The target is an MJ1316 RNA cyclic group end recognition domain-containing protein from Cystobacterineae.

Target sequence: MSHERFTTSREVYHRIRWDERFNSREFSIGYDAHGETLEEMPFNAFVPDGEIPWHRVWYFKQRHHIVWDRRERLDLLDSSQPPPA

Starting nanobody, numbered sequentially along the chain: QWQLVESGGGLVQAGGSLRLSCTASGFTVSSYGMGWYRQTAGNEREWVAFIRPSGGTTYADSVKGRFTISRDNAKNTVYLQMNSLKPEDTAVYYCATFRRTGGRSTEYWGQGTPVTVSS

Here is the predicted structure of the unmutated complex.
């Protein structure tokens, strides 16, 4: 079995937050609220290491496209980043 | 069906205050994250404030200390208290929530309430 390590939600968050090639305004975070349905908040509303623990973060969405998904083990963040200026 | 209706926008002088309301139907506001956003012509919608089901709040840097998001669960309503208004706060203000069901992400937006801050 030769799969690269799947990125964590914490790693994805910090990439979007600190890599200047990403526009954080384009992103939303899907999270587990009370265990029944996933909800979504704007990326910039999320507080790292706050009320929502990292394991309750289920996906990141850029505009209207999910680019990281815990359940589906999807990680398109590198392939979706804009070209260097 | 989920609906959001904003109200309370209008014309106000710089330094003034307004309180916006967002009344929800079809769901309980305390069960979902609720946000305020604003948009000026020709620009992307900008996040302003967010309240989590727990009651925790976060704000965009441009409004911290001037704006307060709150909710009244008995009225199923979310508020945005806007103080010390500046001309740069002129925008159409929207409330929104997002729901993921069965792998789909659905956005629910109000129609917006315009705010004009004159100098």
């Amino acid at each position: 079995m030769s799969h690269e390590r799947f990125t964590t939600s914490r790693e994805v968050y910090h990439r979007i937050r600190w890599d200047e090639r990403f526009n954080s305004r384009e992103f939303s975070i899907g999270y587990d609220a009370h265990g029944e349905t996933l909800e979504e908040m704007p990326f910039n509303a999320f507080v790292p290491d706050g009320e929502i623990p990292w394991h309750r973060v289920w996906y990141f969405k850029q505009r209207h496209h999910i680019v990281w998904d815990r359940r589906e083990r999807l990680d398109l963040l590198d392939s979706s980043q804009p070209p260097p200026a | 069906q989920w609906q959001l209706v904003e109200s309370g926008g209008g014309l106000v002088q710089a330094g003034g205050s307004l309180r916006l309301s967002c009344t929800a139907s079809g769901f309980t506001v305390s069960s979902y994250g609720m946000g305020w956003y604003r948009q000026t012509a020709g620009n992307e919608r900008e996040w302003v404030a967010f309240i989590r089901p727990s009651g925790g709040t976060t704000y965009a840097d441009s409004v911290k200390g001037r704006f307060t998001i709150s909710r009244d669960n008995a009225k199923n309503t979310v508020y945005l208290q806007m103080n010390s208004l500046k001309p740069e706060d002129t925008a159409v203000y929207y409330c929104a929530t997002f729901r993921r069901t069965g792998g789909r992400s659905t956005e629910y937006w109000g129609q917006g309430t315009p705010v004009t801050v004159s100098s």

Every effect reported here reflects how a computer model rates a predicted interface, so neither structures nor outcomes are measured.

Q: What happens when the binder's CDR2 loop takes the swap Arg52 to Asn?

A: Predicted binding is weaker than for the starting design. Arg52 lies against the target's Met41, Glu51 and Ile52 and forms a salt bridge with Glu51. Asn is shorter and neutral, and may cover this patch poorly, but the mutant cannot be placed reliably on the target.

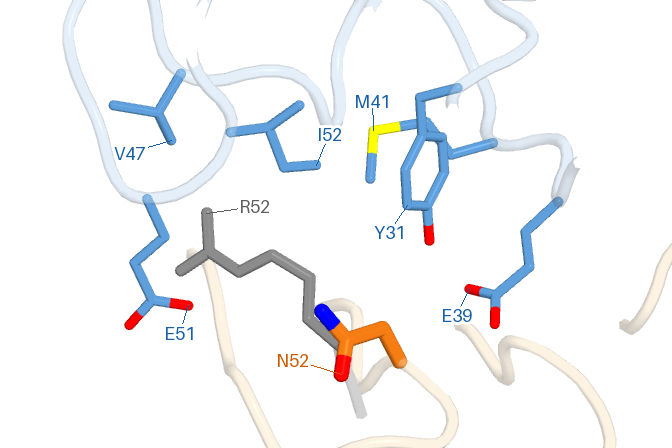
Arg52 to Asn, with the old side chain in gray, the new one in orange and target residues, including Met41, Glu51 and Ile52, in blue. Only one of the repeated predictions is pictured each time, with dashes for its possible hydrogen bonds; a bond that most other predictions lack is treated as absent in the text.

Q: And Arg52 to Lys?

A: This mutant also scores below the start. Lys keeps the positive charge, yet no dependable binding mode emerges, suggesting that charge alone does not reproduce Arg's fit around target Glu51.

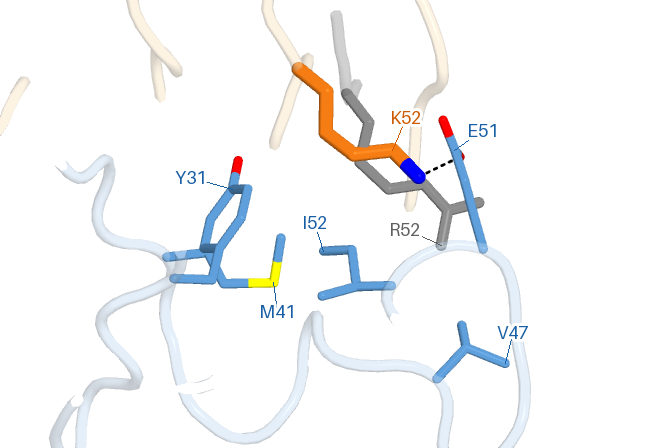
Arg52 to Lys beside target Met41, Glu51 and Ile52.

Q: How does Phe50 to Gln, also in CDR2, fare?

A: It underperforms the start in silico. The Phe ring rests on a hydrophobic patch formed by the target's Met41, Pro42 and Ala45. Gln's contacts are uncertain, but a polar amide is probably a poor match there.

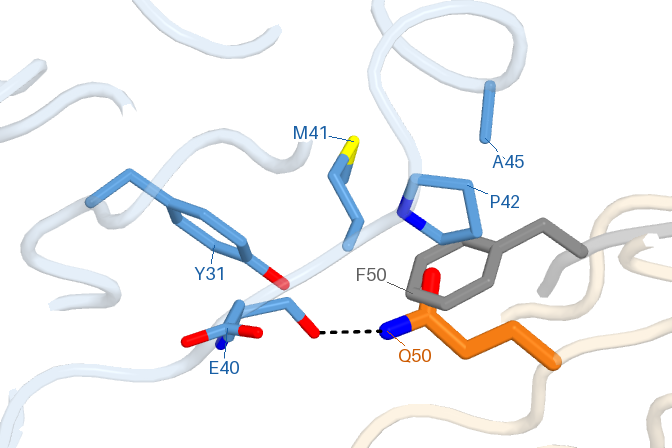
Phe50 to Gln with target Met41, Pro42 and Ala45.

Q: What about Phe50 to Tyr?

A: The swap is predicted to weaken binding. Tyr adds only a hydroxyl to the ring, yet the modelled complex becomes unreliable. That polar group may be hard to accommodate against the same patch.

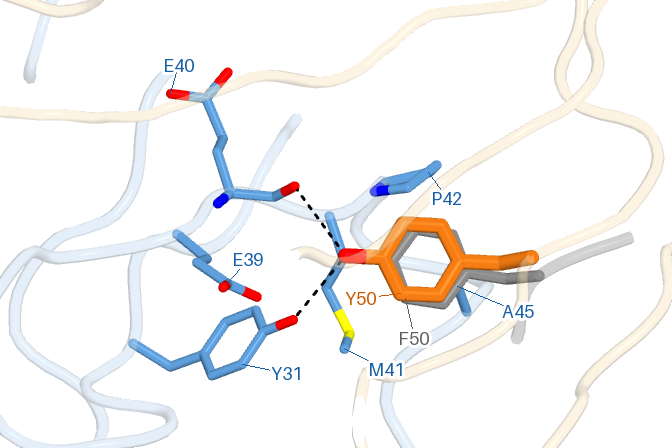
Phe50 to Tyr near target Met41, Pro42 and Ala45.

Q: What does Thr58 to Trp do in CDR2?

A: It is predicted to diminish binding. Thr58 hydrogen-bonds to the backbone of target Ala45. Trp removes the hydroxyl and adds considerable bulk, and without a trustworthy structure either could be responsible.

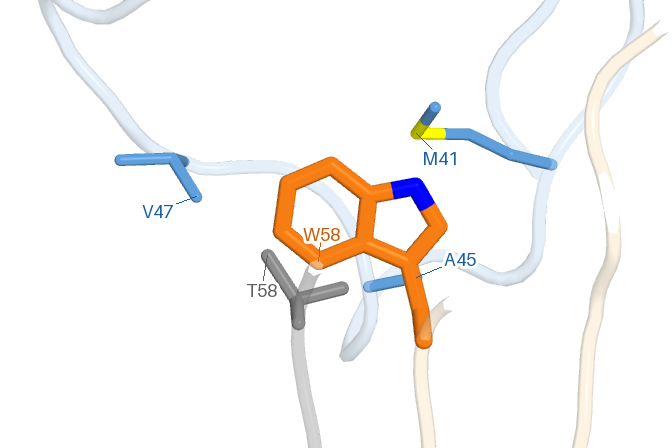
Thr58 to Trp with target Met41, Ala45 and Val47.

Q: What if Gly33 to Tyr in CDR1 is combined with Arg100 to Ile in CDR3?

A: The pair scores below the start. Gly33 makes a backbone hydrogen bond to target Glu39, while Arg100 touches the target's Leu38 and Tyr59 and pairs with its Asp69. The mutant's placement is uncertain, and the effects of the two swaps cannot be separated.

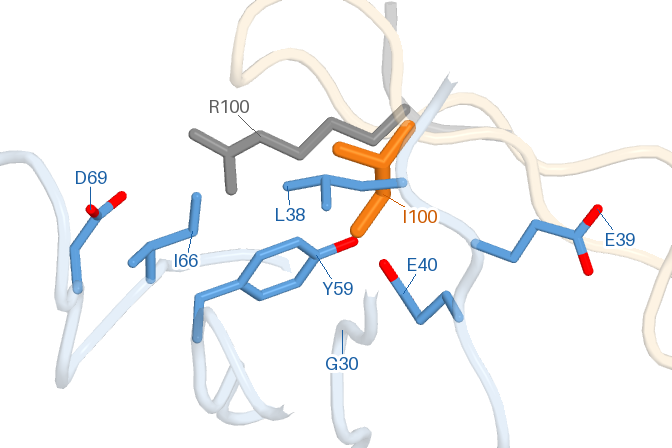
Arg100 to Ile, overlaid on the earlier design's pose, near target Leu38, Tyr59 and Asp69.

Q: How does CDR3 respond to Ser105 to Arg?

A: Predicted binding is weaker. Ser105 hydrogen-bonds to both Glu40 and Lys61 on the target. A long, positive Arg might crowd this spot or repel Lys61, though the model offers no firm view of where it sits.

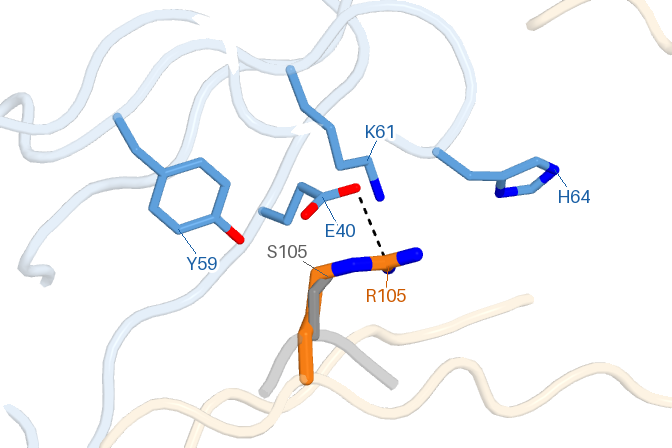
Ser105 to Arg beside target Glu40 and Lys61.

Q: And Ser105 to Thr?

A: This mutant underperforms in silico too. Thr retains a hydroxyl that could serve the same partners, but no convincing complex results. Together with the Arg result, this hints at little room for anything larger than Ser.

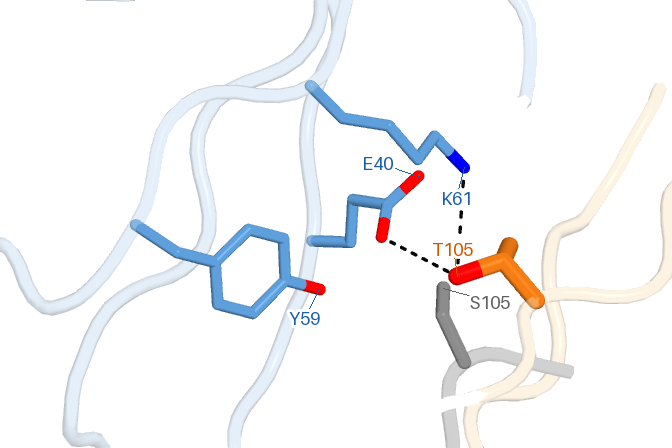
Ser105 to Thr with target Glu40, Tyr59 and Lys61.

Q: Back in CDR2, what comes of Arg52 to Pro?

A: It scores below the start. Pro cannot form the salt bridge to target Glu51, and it restricts the backbone, which may distort the loop. The predicted structure is too uncertain to confirm that.

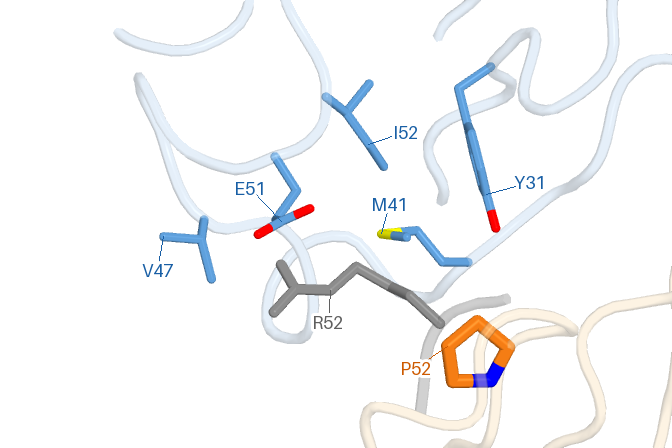
Arg52 to Pro near target Met41, Glu51 and Ile52.

Q: What is the effect of Phe98 to Arg in CDR3?

A: The swap is predicted to weaken binding, so the start remains the best design so far. Phe98 leans on target Glu40. Arg could in principle pair with that acid, but the mutant finds no clear docking position. The flat, neutral ring may simply fit better.

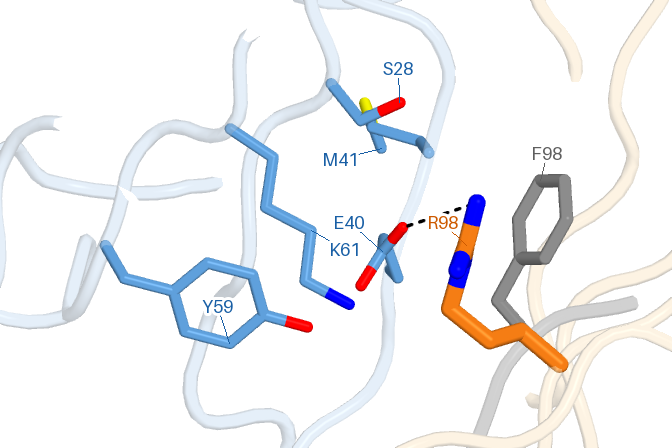
Phe98 to Arg with target Ser28, Glu40 and Met41.

Q: What does Tyr32 to Asn do in CDR1?

A: It outperforms the start in silico and becomes the best design so far. Tyr32 lies against target Glu39, whereas Asn32 has no consistent partner. Elsewhere, binder Glu44 trades its salt bridge with target Arg63 for a hydrogen bond to target Asn23, and binder Arg100 loses its bridge to target Asp69. These contacts do not readily explain the gain.

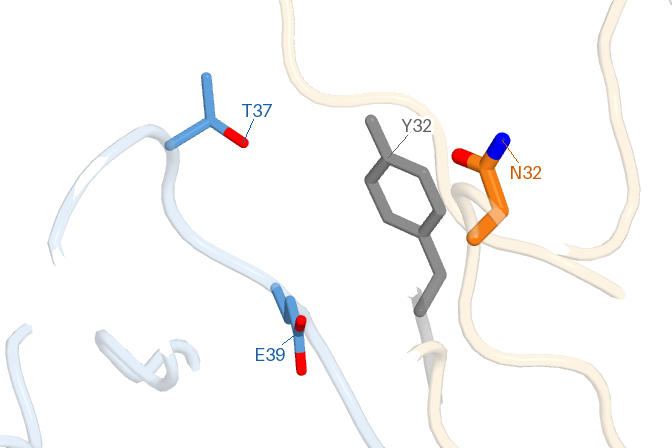
Tyr32 to Asn beside target Thr37 and Glu39.

Q: With Asn32 in place, how does Gly56 to Ser in CDR2 fare?

A: Predicted binding is much stronger, and the swap is kept. Gly56 makes no lasting contact, but Ser56 hydrogen-bonds to target Glu51. Binder Arg52 also gains a hydrogen bond to target Tyr31 and a salt bridge to target Glu39, while binder Phe98 picks up target Pro42. A small hydroxyl suits a carboxylate partner, and replacing flexible Gly may also steady the loop.

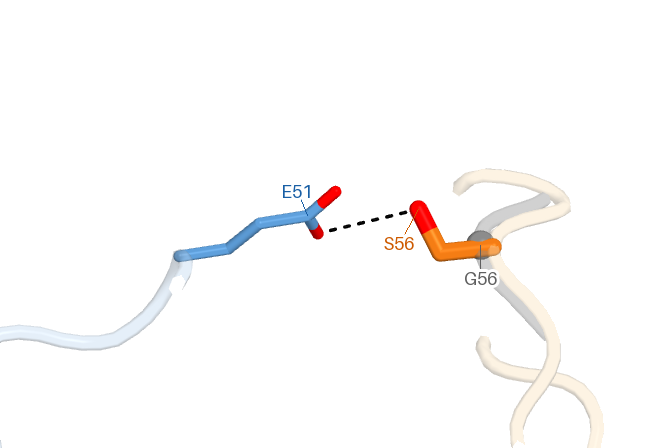
Gly56 to Ser with target Glu51.

Q: What happens on adding Phe50 to Trp and Arg100 to Ile to this binder?

A: Together they are predicted to boost binding, and both carry forward. Trp50 covers the target's Met41, Pro42 and Ala45, as Phe did, with a larger ring system. Arg100 touches target Leu38 and hydrogen-bonds to target Tyr59; Ile100 instead lies along the target's Leu38, Glu39 and Glu40. Binder Phe98 loses its contact with target Pro42. Closer packing may explain the gain, but neither swap can take the credit alone.

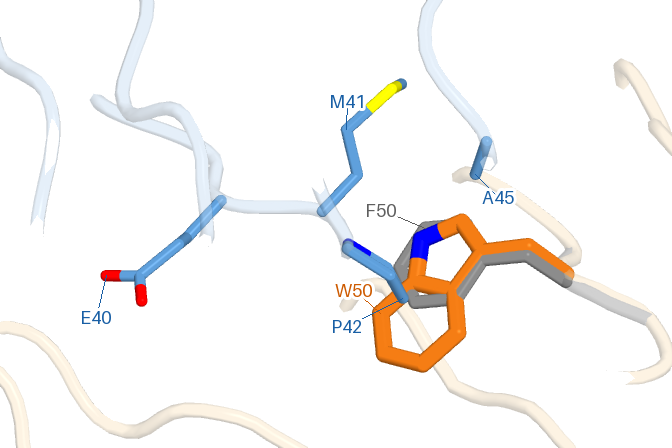
Phe50 to Trp with target Met41, Pro42 and Ala45.

Q: What about Ile100 to Lys with Glu107 to Trp, both in CDR3?

A: This mutant scores far below the best design so far. It replaces the side chain lying along target Leu38 to Glu40 and removes the acid that pairs with target Lys61. No reliable arrangement is predicted, and either swap could contribute.

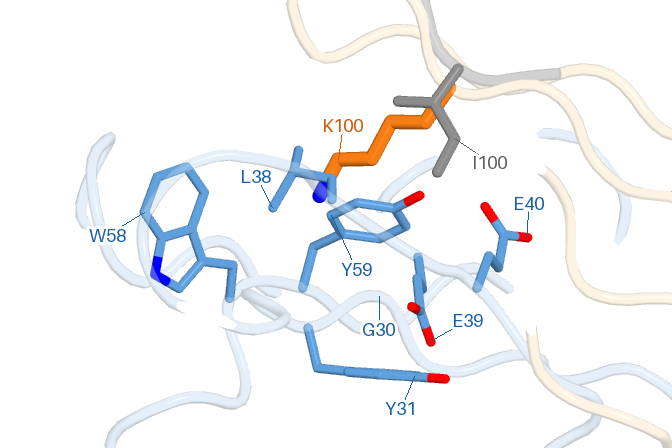
Ile100 to Lys, overlaid on the earlier design's pose, near target Leu38, Glu39 and Glu40.

Q: How does the binder respond to Arg52 to Trp plus Ser105 to Glu?

A: Predicted binding is far weaker. Trp cannot replace Arg52's salt bridges to target Glu39 and Glu51, and Glu105 puts a negative charge where Ser bonds to target Glu40 and Lys61. Both are plausible costs, but the new contacts are unresolved and neither swap is tested alone.

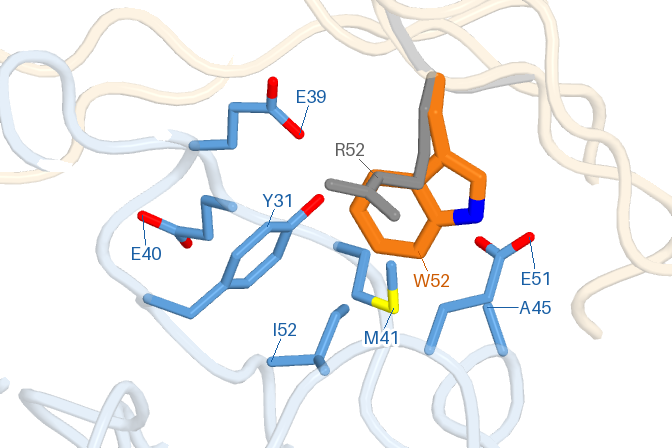
Arg52 to Trp, overlaid on the earlier design's pose, among target Tyr31, Glu39, Met41 and Glu51.

Q: What does the binder swap Glu107 to Trp do by itself?

A: It is predicted to diminish binding sharply. Trp cannot form the salt bridge with target Lys61, and the model no longer settles on a complex. Lost charge, added bulk or both may be the cause. This swap is enough for a large drop without Ile100 to Lys.

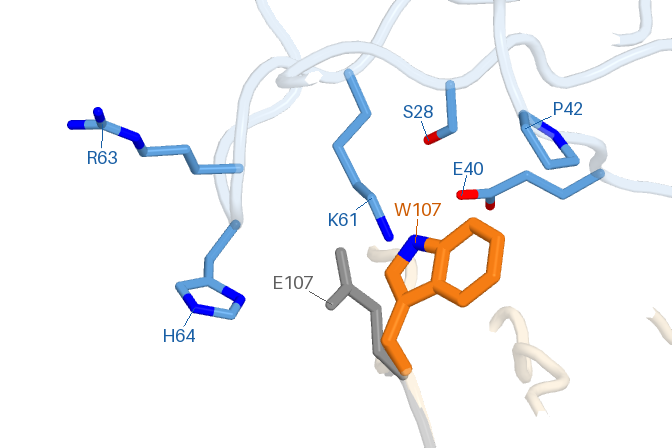
Glu107 to Trp, overlaid on the earlier design's pose, near target Glu40, Lys61 and Arg63.

Q: What comes of Arg52 to Ile in CDR2?

A: It scores about level with the best design so far and is not kept. Ile only grazes the target's Tyr31, Met41 and Glu51, giving up Arg's hydrogen bond and both salt bridges. Binder Ser54 gains a hydrogen bond to target Glu51 and binder Thr58 settles against target Ala45, while binder Glu44 and Phe98 let go of target Asn23 and Ser28, respectively. The new contacts may compensate, and this design may depend less on Arg52 than the start does.

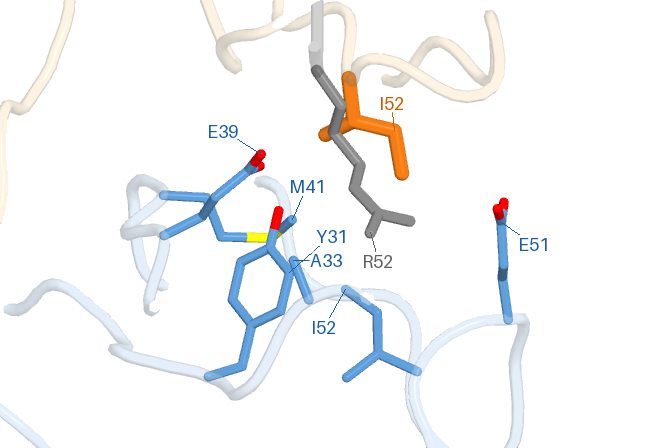
Arg52 to Ile with target Tyr31, Met41 and Glu51.

Q: How does Phe98 to Tyr in CDR3 fare?

A: Predicted binding is essentially unchanged, and Phe stays. Both rings sit against the target's Ser28, Glu40 and Met41, so the extra hydroxyl seems to be tolerated without adding anything.

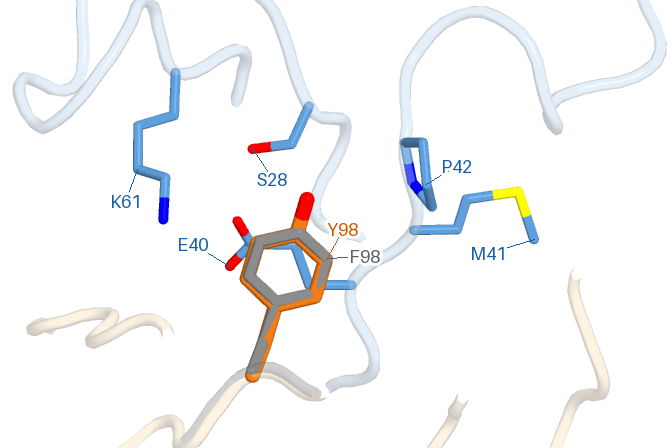
Phe98 to Tyr beside target Ser28, Glu40 and Met41.

The best design overall scores far above the start and carries Tyr32 to Asn, Phe50 to Trp, Gly56 to Ser and Arg100 to Ile.

Final nanobody: QWQLVESGGGLVQAGGSLRLSCTASGFTVSSNGMGWYRQTAGNEREWVAWIRPSGSTTYADSVKGRFTISRDNAKNTVYLQMNSLKPEDTAVYYCATFRITGGRSTEYWGQGTPVTVSS

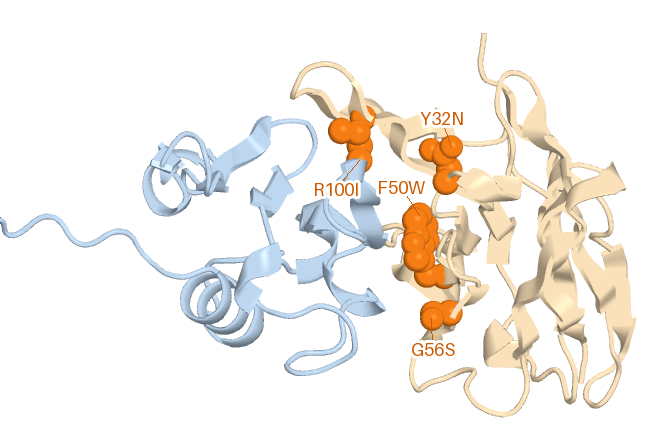
The final complex, with the target in pale blue, the binder in pale orange and side chains that differ from the start as orange spheres.

For this target, the predictions favor aromatic cover over its Met41, Pro42 and Ala45 patch. The binder supplies it through Trp or Phe at position 50, with framework Tyr37 and Trp47 alongside; Gln and Tyr at 50 are disfavored. In CDR3, Phe or Tyr suits position 98, whereas Arg does not. Ile100 lines the target's strand from Leu38 to Glu40, though its predicted benefit is seen only together with Trp50.

Around that packing, the predictions favor well-placed polar groups on the binder: above all Ser56 for target Glu51, along with Ser105 for target Glu40 and Lys61, Glu107 for target Lys61, and Thr58 for the backbone of target Ala45. Asn is preferred to Tyr at binder position 32, despite making no steady contact. Binder Arg52 reaches two target acids and ranks above Asn, Lys and Pro in the starting design, although Ile matches it in the final one. The predictions also argue against Trp at binder positions 58 and 107, and against enlarging Ser105, even to Thr.